# Shaping a minibinder against mitochondrial ATP synthase subunit d

The target was mitochondrial ATP synthase subunit d from Brassiceae, or possibly one domain of it.

Target sequence: MAFNKDLKLKAPMVEDYGSSLEEAFNKGVEATTEHYRAKLFIYKQLNDAITKKHVEEREVSRIQGKLELMNELFKKNPFSKEKEKQLDFELVRAEAKAADVQLPYIDWYKLNEPQMFD

Starting binder: MSLEKLTKKEIKQLIKEVKQQKKDLKKEYLKIIKEAKEEGYSPKSAKKYKRKYKEENSILNILIDLLIFLYNA

Structure prediction before any mutation:
């Protein structure tokens, strides 16, 4: 049923009740959607930062594994000393890159707060 | 905190990309564990990798859930 302009001239808002209720529901959906967009943005930033940090940490672990293997083999072949120095330098550099990745601060209580409709 | 509205087409593409990122993450984790097992890495290193994989995968699951909600909103 279409809205009737006569409703503005009368105190009762019976036909406006349906329209007003629908408008309130739609605004609640919009507010919830905005909240989820904000969550999406925050989790996207967190994912990007954590992924970058873990890539560097996986490189650290790979180099450490090579150094551990070389140390076991070094007892049999001392000519590997120059390679060991190069890997030690790469390890320090990879560790520094991993440590430099900053993670965003997240107020988890505020992020998970229940939705409020206007 | 306000974000640009994503179209349904953009959301659908992002879901596809995040799902692919999950597949790539799992493949990389399994490759690392296999290499660690063959090269004799310590159990502490393997446990650390598993924890990092679980953390990244959990965030990707949350991203997918949020994108699905926005697609149906």
């Amino acid at each position: 049923m279409a809205f009737n302009k006569d409703l503005k001239l009368k105190a009762p808002m019976v036909e406006d009740y349906g329209s007003s209720l629908e408008e309130a529901f739609n605004k609640g959906v919009e507010a919830t959607t905005e909240h989820y967009r904000a969550k999406l943005f925050i989790y996207k930033q967190l994912n990007d930062a954590i992924t970058k940090k873990h890539v560097e940490e996986r490189e650290v672990s790979r180099i450490q594994g090579k150094l551990e293997l070389m140390n076991e083999l070094f007892k049999k072949n001392p000519f590997s000393k120059e390679k060991e120095k190069q890997l030690d330098f790469e390890l320090v550099r990879a560790e520094a890159k991993a440590a430099d990745v900053q993670l965003p601060y997240i107020d988890w209580y505020k992020l998970n707060e229940p939705q409020m409709f206007d | 905190m306000s974000l640009e509205k994503l179209t349904k087409k953009e959301i659908k593409q992002l879901i596809k990309e995040v799902k692919q990122q999950k597949k790539d993450l799992k493949k990389e984790y399994l490759k690392i564990i296999k290499e660690a097992k063959e090269e004799g890495y310590s159990p502490k290193s393997a446990k650390k990798y598993k924890r990092k994989y679980k953390e990244e995968n959990s965030i990707l699951n949350i991203l997918i859930d949020l994108l699905i909600f926005l697609y149906n909103a």

All structures and binding effects described here were computed, not measured.

## The binder's two ends

The first variant carried L3W, at a loop position where the binder's Leu3 rested against target Arg37, Ala38 and Phe41. Our model estimated that the mutation did not change binding, and it was not kept. Tryptophan met the same three residues, so its extra bulk apparently added little.

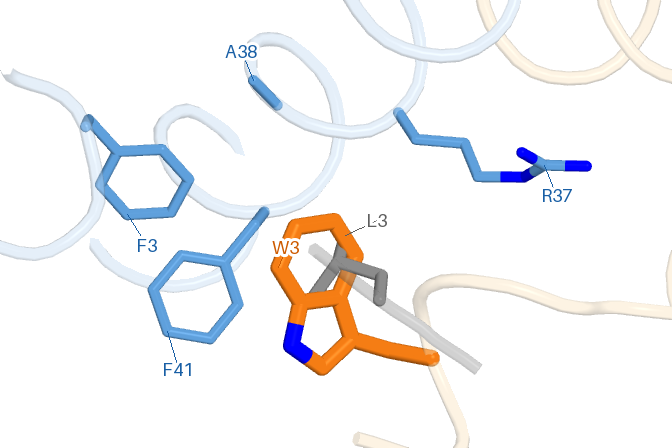
L3W beside target Arg37, Ala38 and Phe41, with the old side chain gray, the new one orange and target residues blue. Throughout, dashed lines are the polar contacts of just the one model drawn; some don't hold up in repeat predictions, and the text doesn't count them.

L70Y replaced a leucine near the end of the binder's second helix that touched target Arg37 and Leu40. It pushed predicted binding downward, so leucine stayed. The variant could not be placed reliably on the target, leaving a poor fit of the larger, more polar ring as only a possible cause.

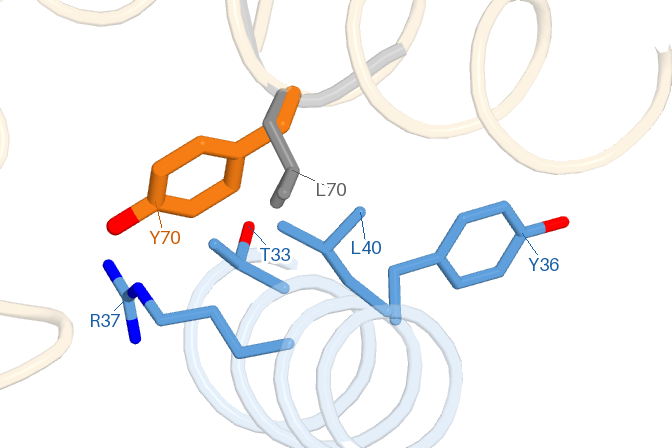
L70Y laid onto the earlier design's pose, near target Thr33, Tyr36, Arg37 and Leu40.

## Along the two helices

I32W enlarged a first-helix isoleucine that lay against target Arg58. Per the model, binding moved neither up nor down, and isoleucine was retained. Tryptophan only grazed target Arg58 and Ser61, suggesting that close contact here was not essential.

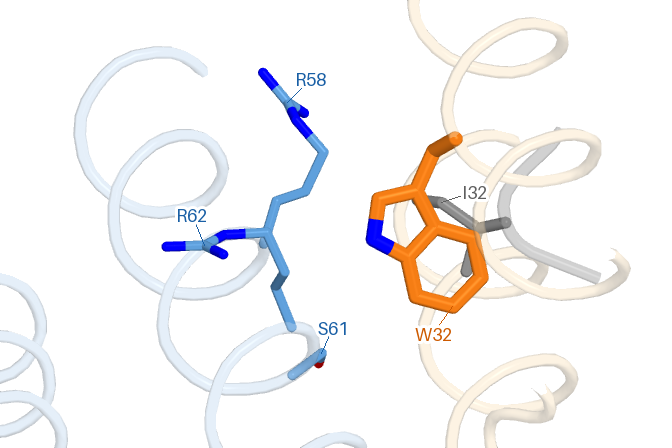
I32W with target Arg58, Ser61 and Arg62.

In the same helix, Q21T shortened a glutamine that brushed target Asn47 and Thr51. With this mutation the complex was expected to be less stable, and it was dropped. No dependable binding arrangement emerged. Such light contacts hardly explained the loss, although threonine, which branches close to the backbone, generally suits helices less well than glutamine.

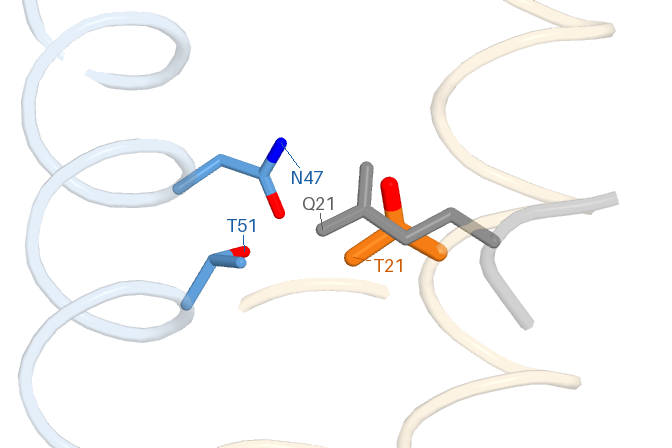
Q21T with target Asn47 and Thr51.

L66Y altered a second-helix leucine nestled among target Tyr36, Lys39, Leu40 and Tyr43. Our model estimated that it diminished binding, so it was set aside. The binder's placement became uncertain, perhaps because a rigid ring could not fit among those neighbors.

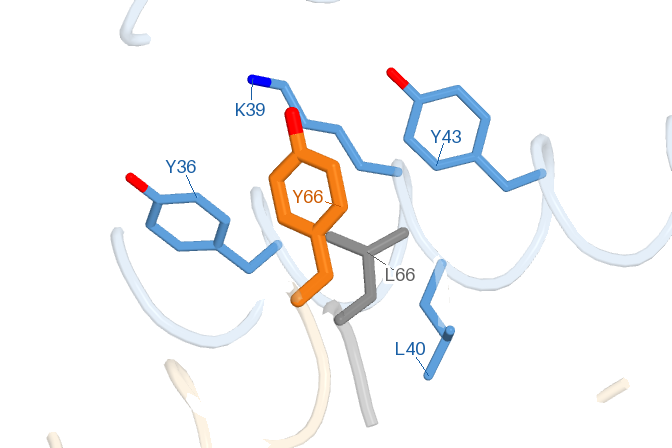
L66Y among target Tyr36, Lys39, Leu40 and Tyr43.

L66M exchanged the same leucine for flexible methionine. This pushed predicted binding downward, and the starting binder remained the best design so far. Again the model could not settle on a placement. Together, the two variants suggested that the site favored leucine's compact, branched shape as well as its hydrophobicity.

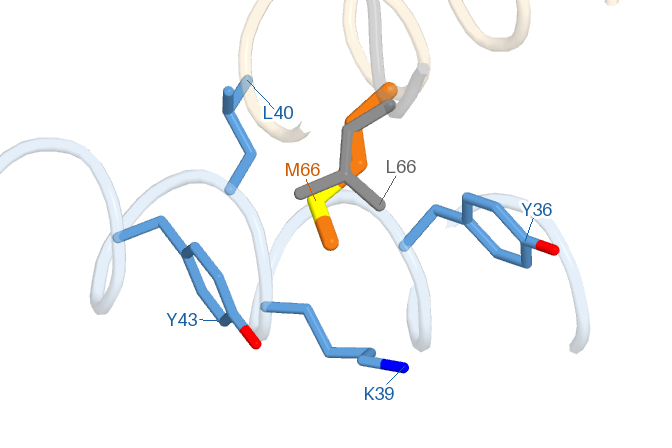
L66M among target Tyr36, Lys39, Leu40 and Tyr43.

## The target helix from His54 to Arg62

Y41D put an acid in the loop between the binder's helices, where Tyr41 had made glancing contact with target Arg62. Per the model, binding moved sharply upward, and this variant became the best design so far.

Asp41 itself had no lasting contact with the target. Elsewhere, binder Tyr29 gained a hydrogen bond to target Arg58, while binder Tyr49 lost one to that residue's backbone. Binder Lys5 no longer held its charge near target Arg37, and binder Lys52 stopped pressing against target Glu57. The altered loop may have let the binder seat differently, but these contacts did not clearly explain so large a gain.

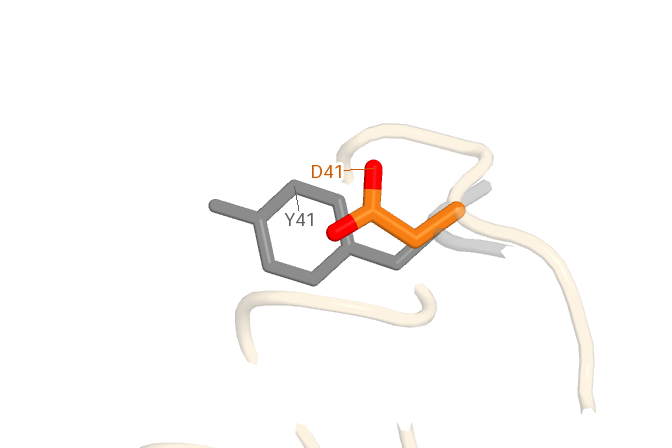
Y41D, with the old binder laid onto the new pose and no target residue near enough to draw.

With Asp41 in place, I32D put a charge where isoleucine had leaned on target Arg58. The resulting complex was expected to be less stable, so the mutation was discarded. Aspartate found no steady partner, and both Tyr29 and Tyr49 of the binder lost contacts with target Arg58. Since tryptophan had been tolerated, this position probably needed nonpolar bulk to support its neighbors. A nearby arginine does not guarantee an acid a salt bridge.

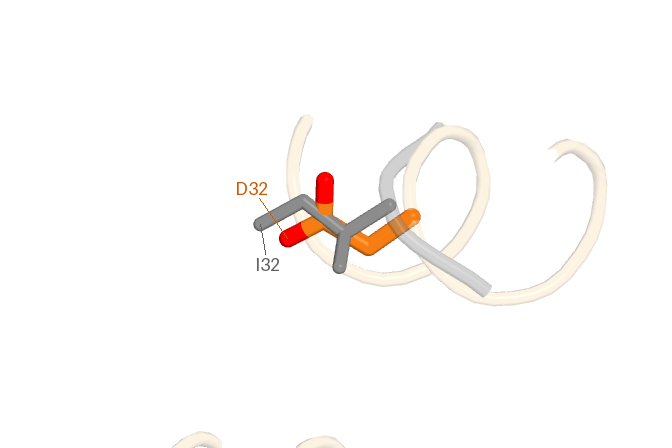
I32D, with the old binder laid onto the new pose and no target residue near enough to draw.

E55D shortened a second-helix glutamate that touched target Ile50 and His54. Our model estimated that binding did not change, and glutamate stayed. Aspartate instead met target Met116 and Phe117, hydrogen bonding to the latter's backbone. Binder Gln21 gained hydrogen bonds to target Asn47 and Thr51, but contacts with target Arg58 were lost, so gains and losses may have cancelled.

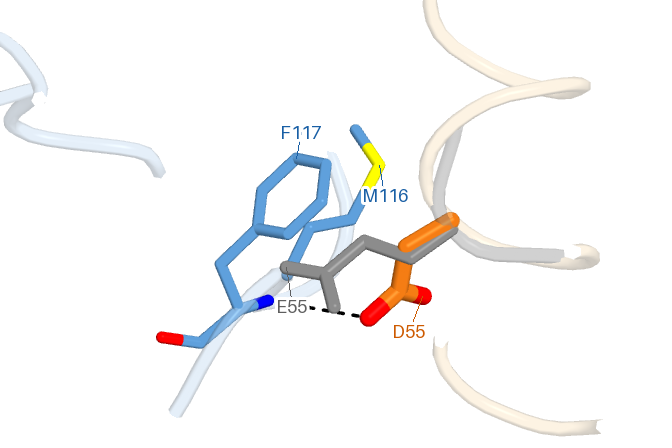
E55D beside target Met116 and Phe117, with the old binder laid onto the new pose.

## Around target Lys44 and Glu57

L14E replaced a first-helix leucine that had no regular contact with the target. It pushed predicted binding upward and was carried forward with Y41D. Glu14 formed a salt bridge with target Lys44, the likely source of the gain. Binder Glu55 also gained a hydrogen bond to target His54, although binder Tyr29 lost its bond to target Arg58 and binder Lys5 again approached the like charge of target Arg37.

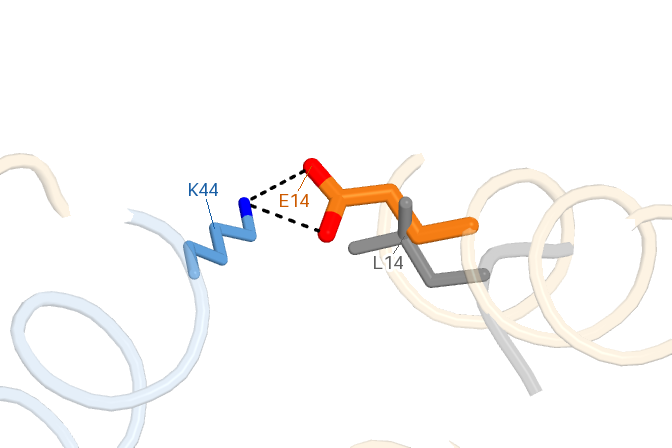
L14E with target Lys44.

K52Y changed a second-helix lysine that lay against target His54 and formed a salt bridge with target Glu57. Per the model, binding moved upward relative to the best design so far, and the mutation joined Y41D and L14E.

Tyr52 spread across target His54, Glu57 and Arg58 and hydrogen bonded to Glu57. Its broad ring probably made up for the lost charge pair by covering more surface while keeping a polar link. Nearby, binder Tyr29 regained its hydrogen bond to target Arg58, and binder Lys48 formed one to target Ser61, though contacts with target Phe117 and Asn47 were lost.

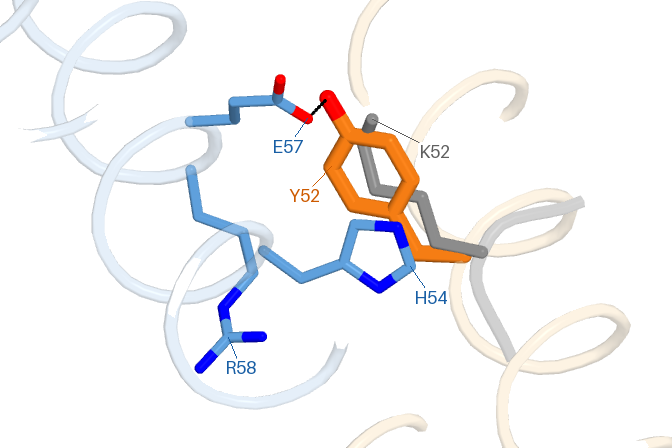
K52Y with target His54, Glu57 and Arg58.

## The ends of the interface

L3I moved the branch point of the binder leucine that touched target Arg37, Ala38 and Phe41. The complex was expected to be as stable as before, so leucine remained. Isoleucine still reached Arg37 and Phe41 but not Ala38, a contact that seemed dispensable.

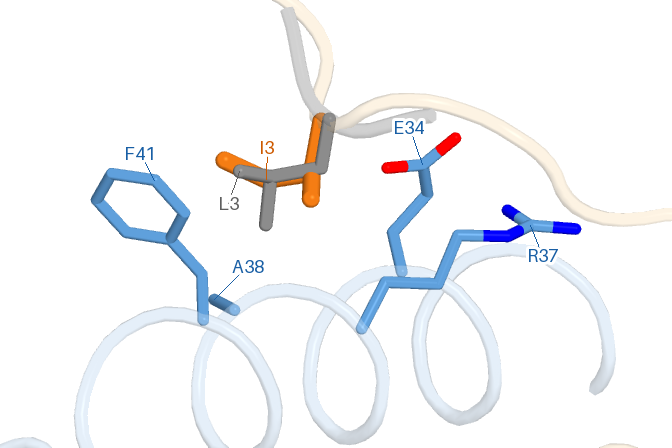
L3I with target Glu34, Arg37, Ala38 and Phe41.

E39L removed a charge late in the binder's first helix, where Glu39 had no persistent target partner. Our model estimated that binding was unchanged, and the mutation was not adopted. Leucine found no partner either, which probably explained the lack of effect.

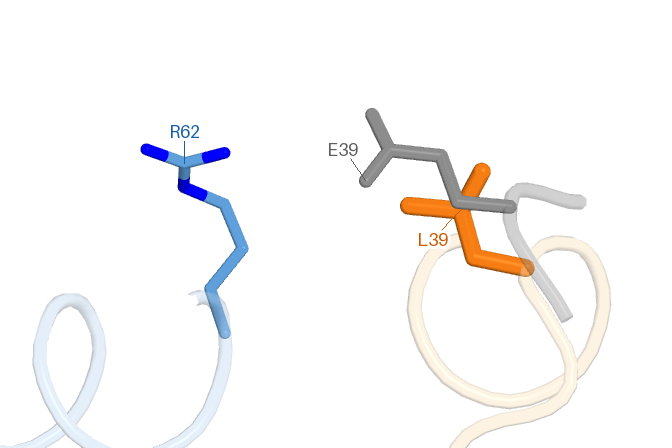
L-shaped or otherwise, the side chains of E39L are shown with target Arg62.

L3F placed an aromatic ring where binder Leu3 met target Arg37, Ala38 and Phe41. It pushed predicted binding in neither direction and was left out. Phenylalanine kept those contacts, and its backbone hydrogen bonded to target Glu34. That bond brought no evident benefit, perhaps because water competes well for such bonds at an interface's edge.

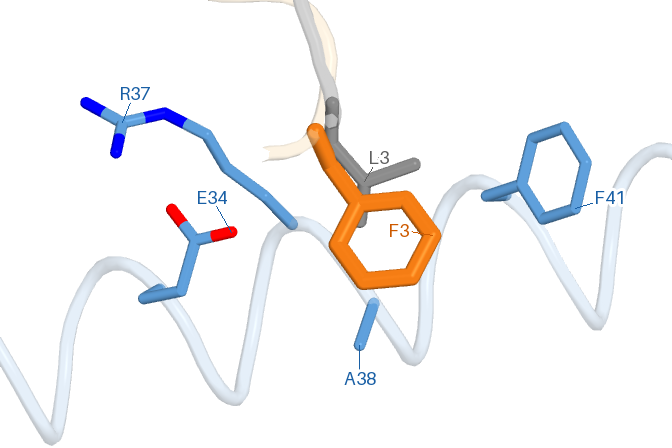
L3F with target Glu34, Arg37, Ala38 and Phe41.

A73T changed the binder's last residue, an alanine that skimmed target Thr33. Per the model, binding moved neither up nor down, and alanine stayed. Threonine made equally faint contact, so the chain's tip appeared to contribute little.

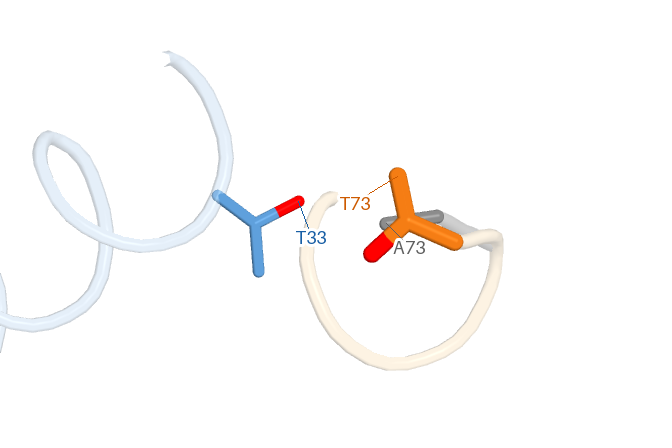
A73T with target Thr33.

L70Y was then tested on the best design so far, in which binder Leu70 touched target Tyr36 and Arg37. The complex was expected to be less stable, and the mutation was rejected. Tyrosine met target Thr33, Arg37 and Leu40, but the binder shifted and its Phe69 lost contact with target Thr32. The ring seemed to fit only by disturbing the helix's seating, consistent with the earlier result here.

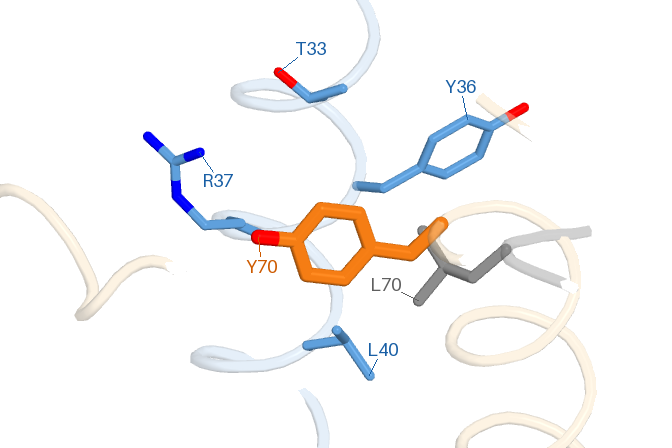
L70Y with target Thr33, Tyr36, Arg37 and Leu40.

E39Q swapped binder Glu39, still without a steady target contact, for its neutral amide counterpart. Our model estimated that this did not change binding, so glutamate was kept. Glutamine also stayed unengaged, and a renewed contact between binder Glu55 and target Phe117 made no apparent difference.

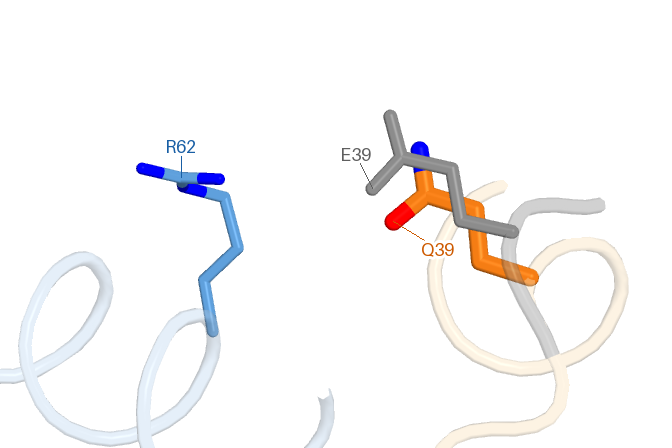
E39Q with target Arg62.

## The interface as a whole

The best design overall combined L14E, Y41D and K52Y. It was predicted to bind far better than the starting binder, and its interface was modelled with confidence.

Final binder: MSLEKLTKKEIKQEIKEVKQQKKDLKKEYLKIIKEAKEEGDSPKSAKKYKRYYKEENSILNILIDLLIFLYNA

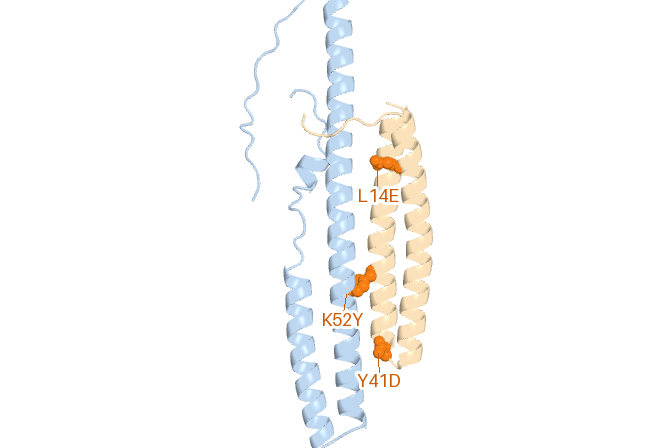
The final complex, with the target pale blue, the binder pale orange and side chains that differ from the start as orange spheres.

The predictions favored a binder that laid a hydrophobic stripe of Ile59, Ile62, Leu63, Leu66, Leu67, Phe69 and Leu70 along the target helix from Thr32 to Ile50. Leucine was preferred at both tested positions, 66 and 70. Beside this stripe, the model favored glutamate at binder position 14, opposite target Lys44.

Farther along, target His54, Glu57, Arg58 and Ser61 were met by side chains combining surface contact with hydrogen bonds, notably binder Tyr52, supported by Tyr29, Glu55 and Glu56. Binder position 32 suited a nonpolar residue, and loop position 41 strongly favored aspartate over tyrosine despite its lack of direct contact. Position 3 accepted every hydrophobic residue tried, while positions 39 and 73 were indifferent to the mutations tested.

The predictions argued against tyrosine at binder positions 66 and 70, methionine at 66, aspartate at 32 and threonine at 21.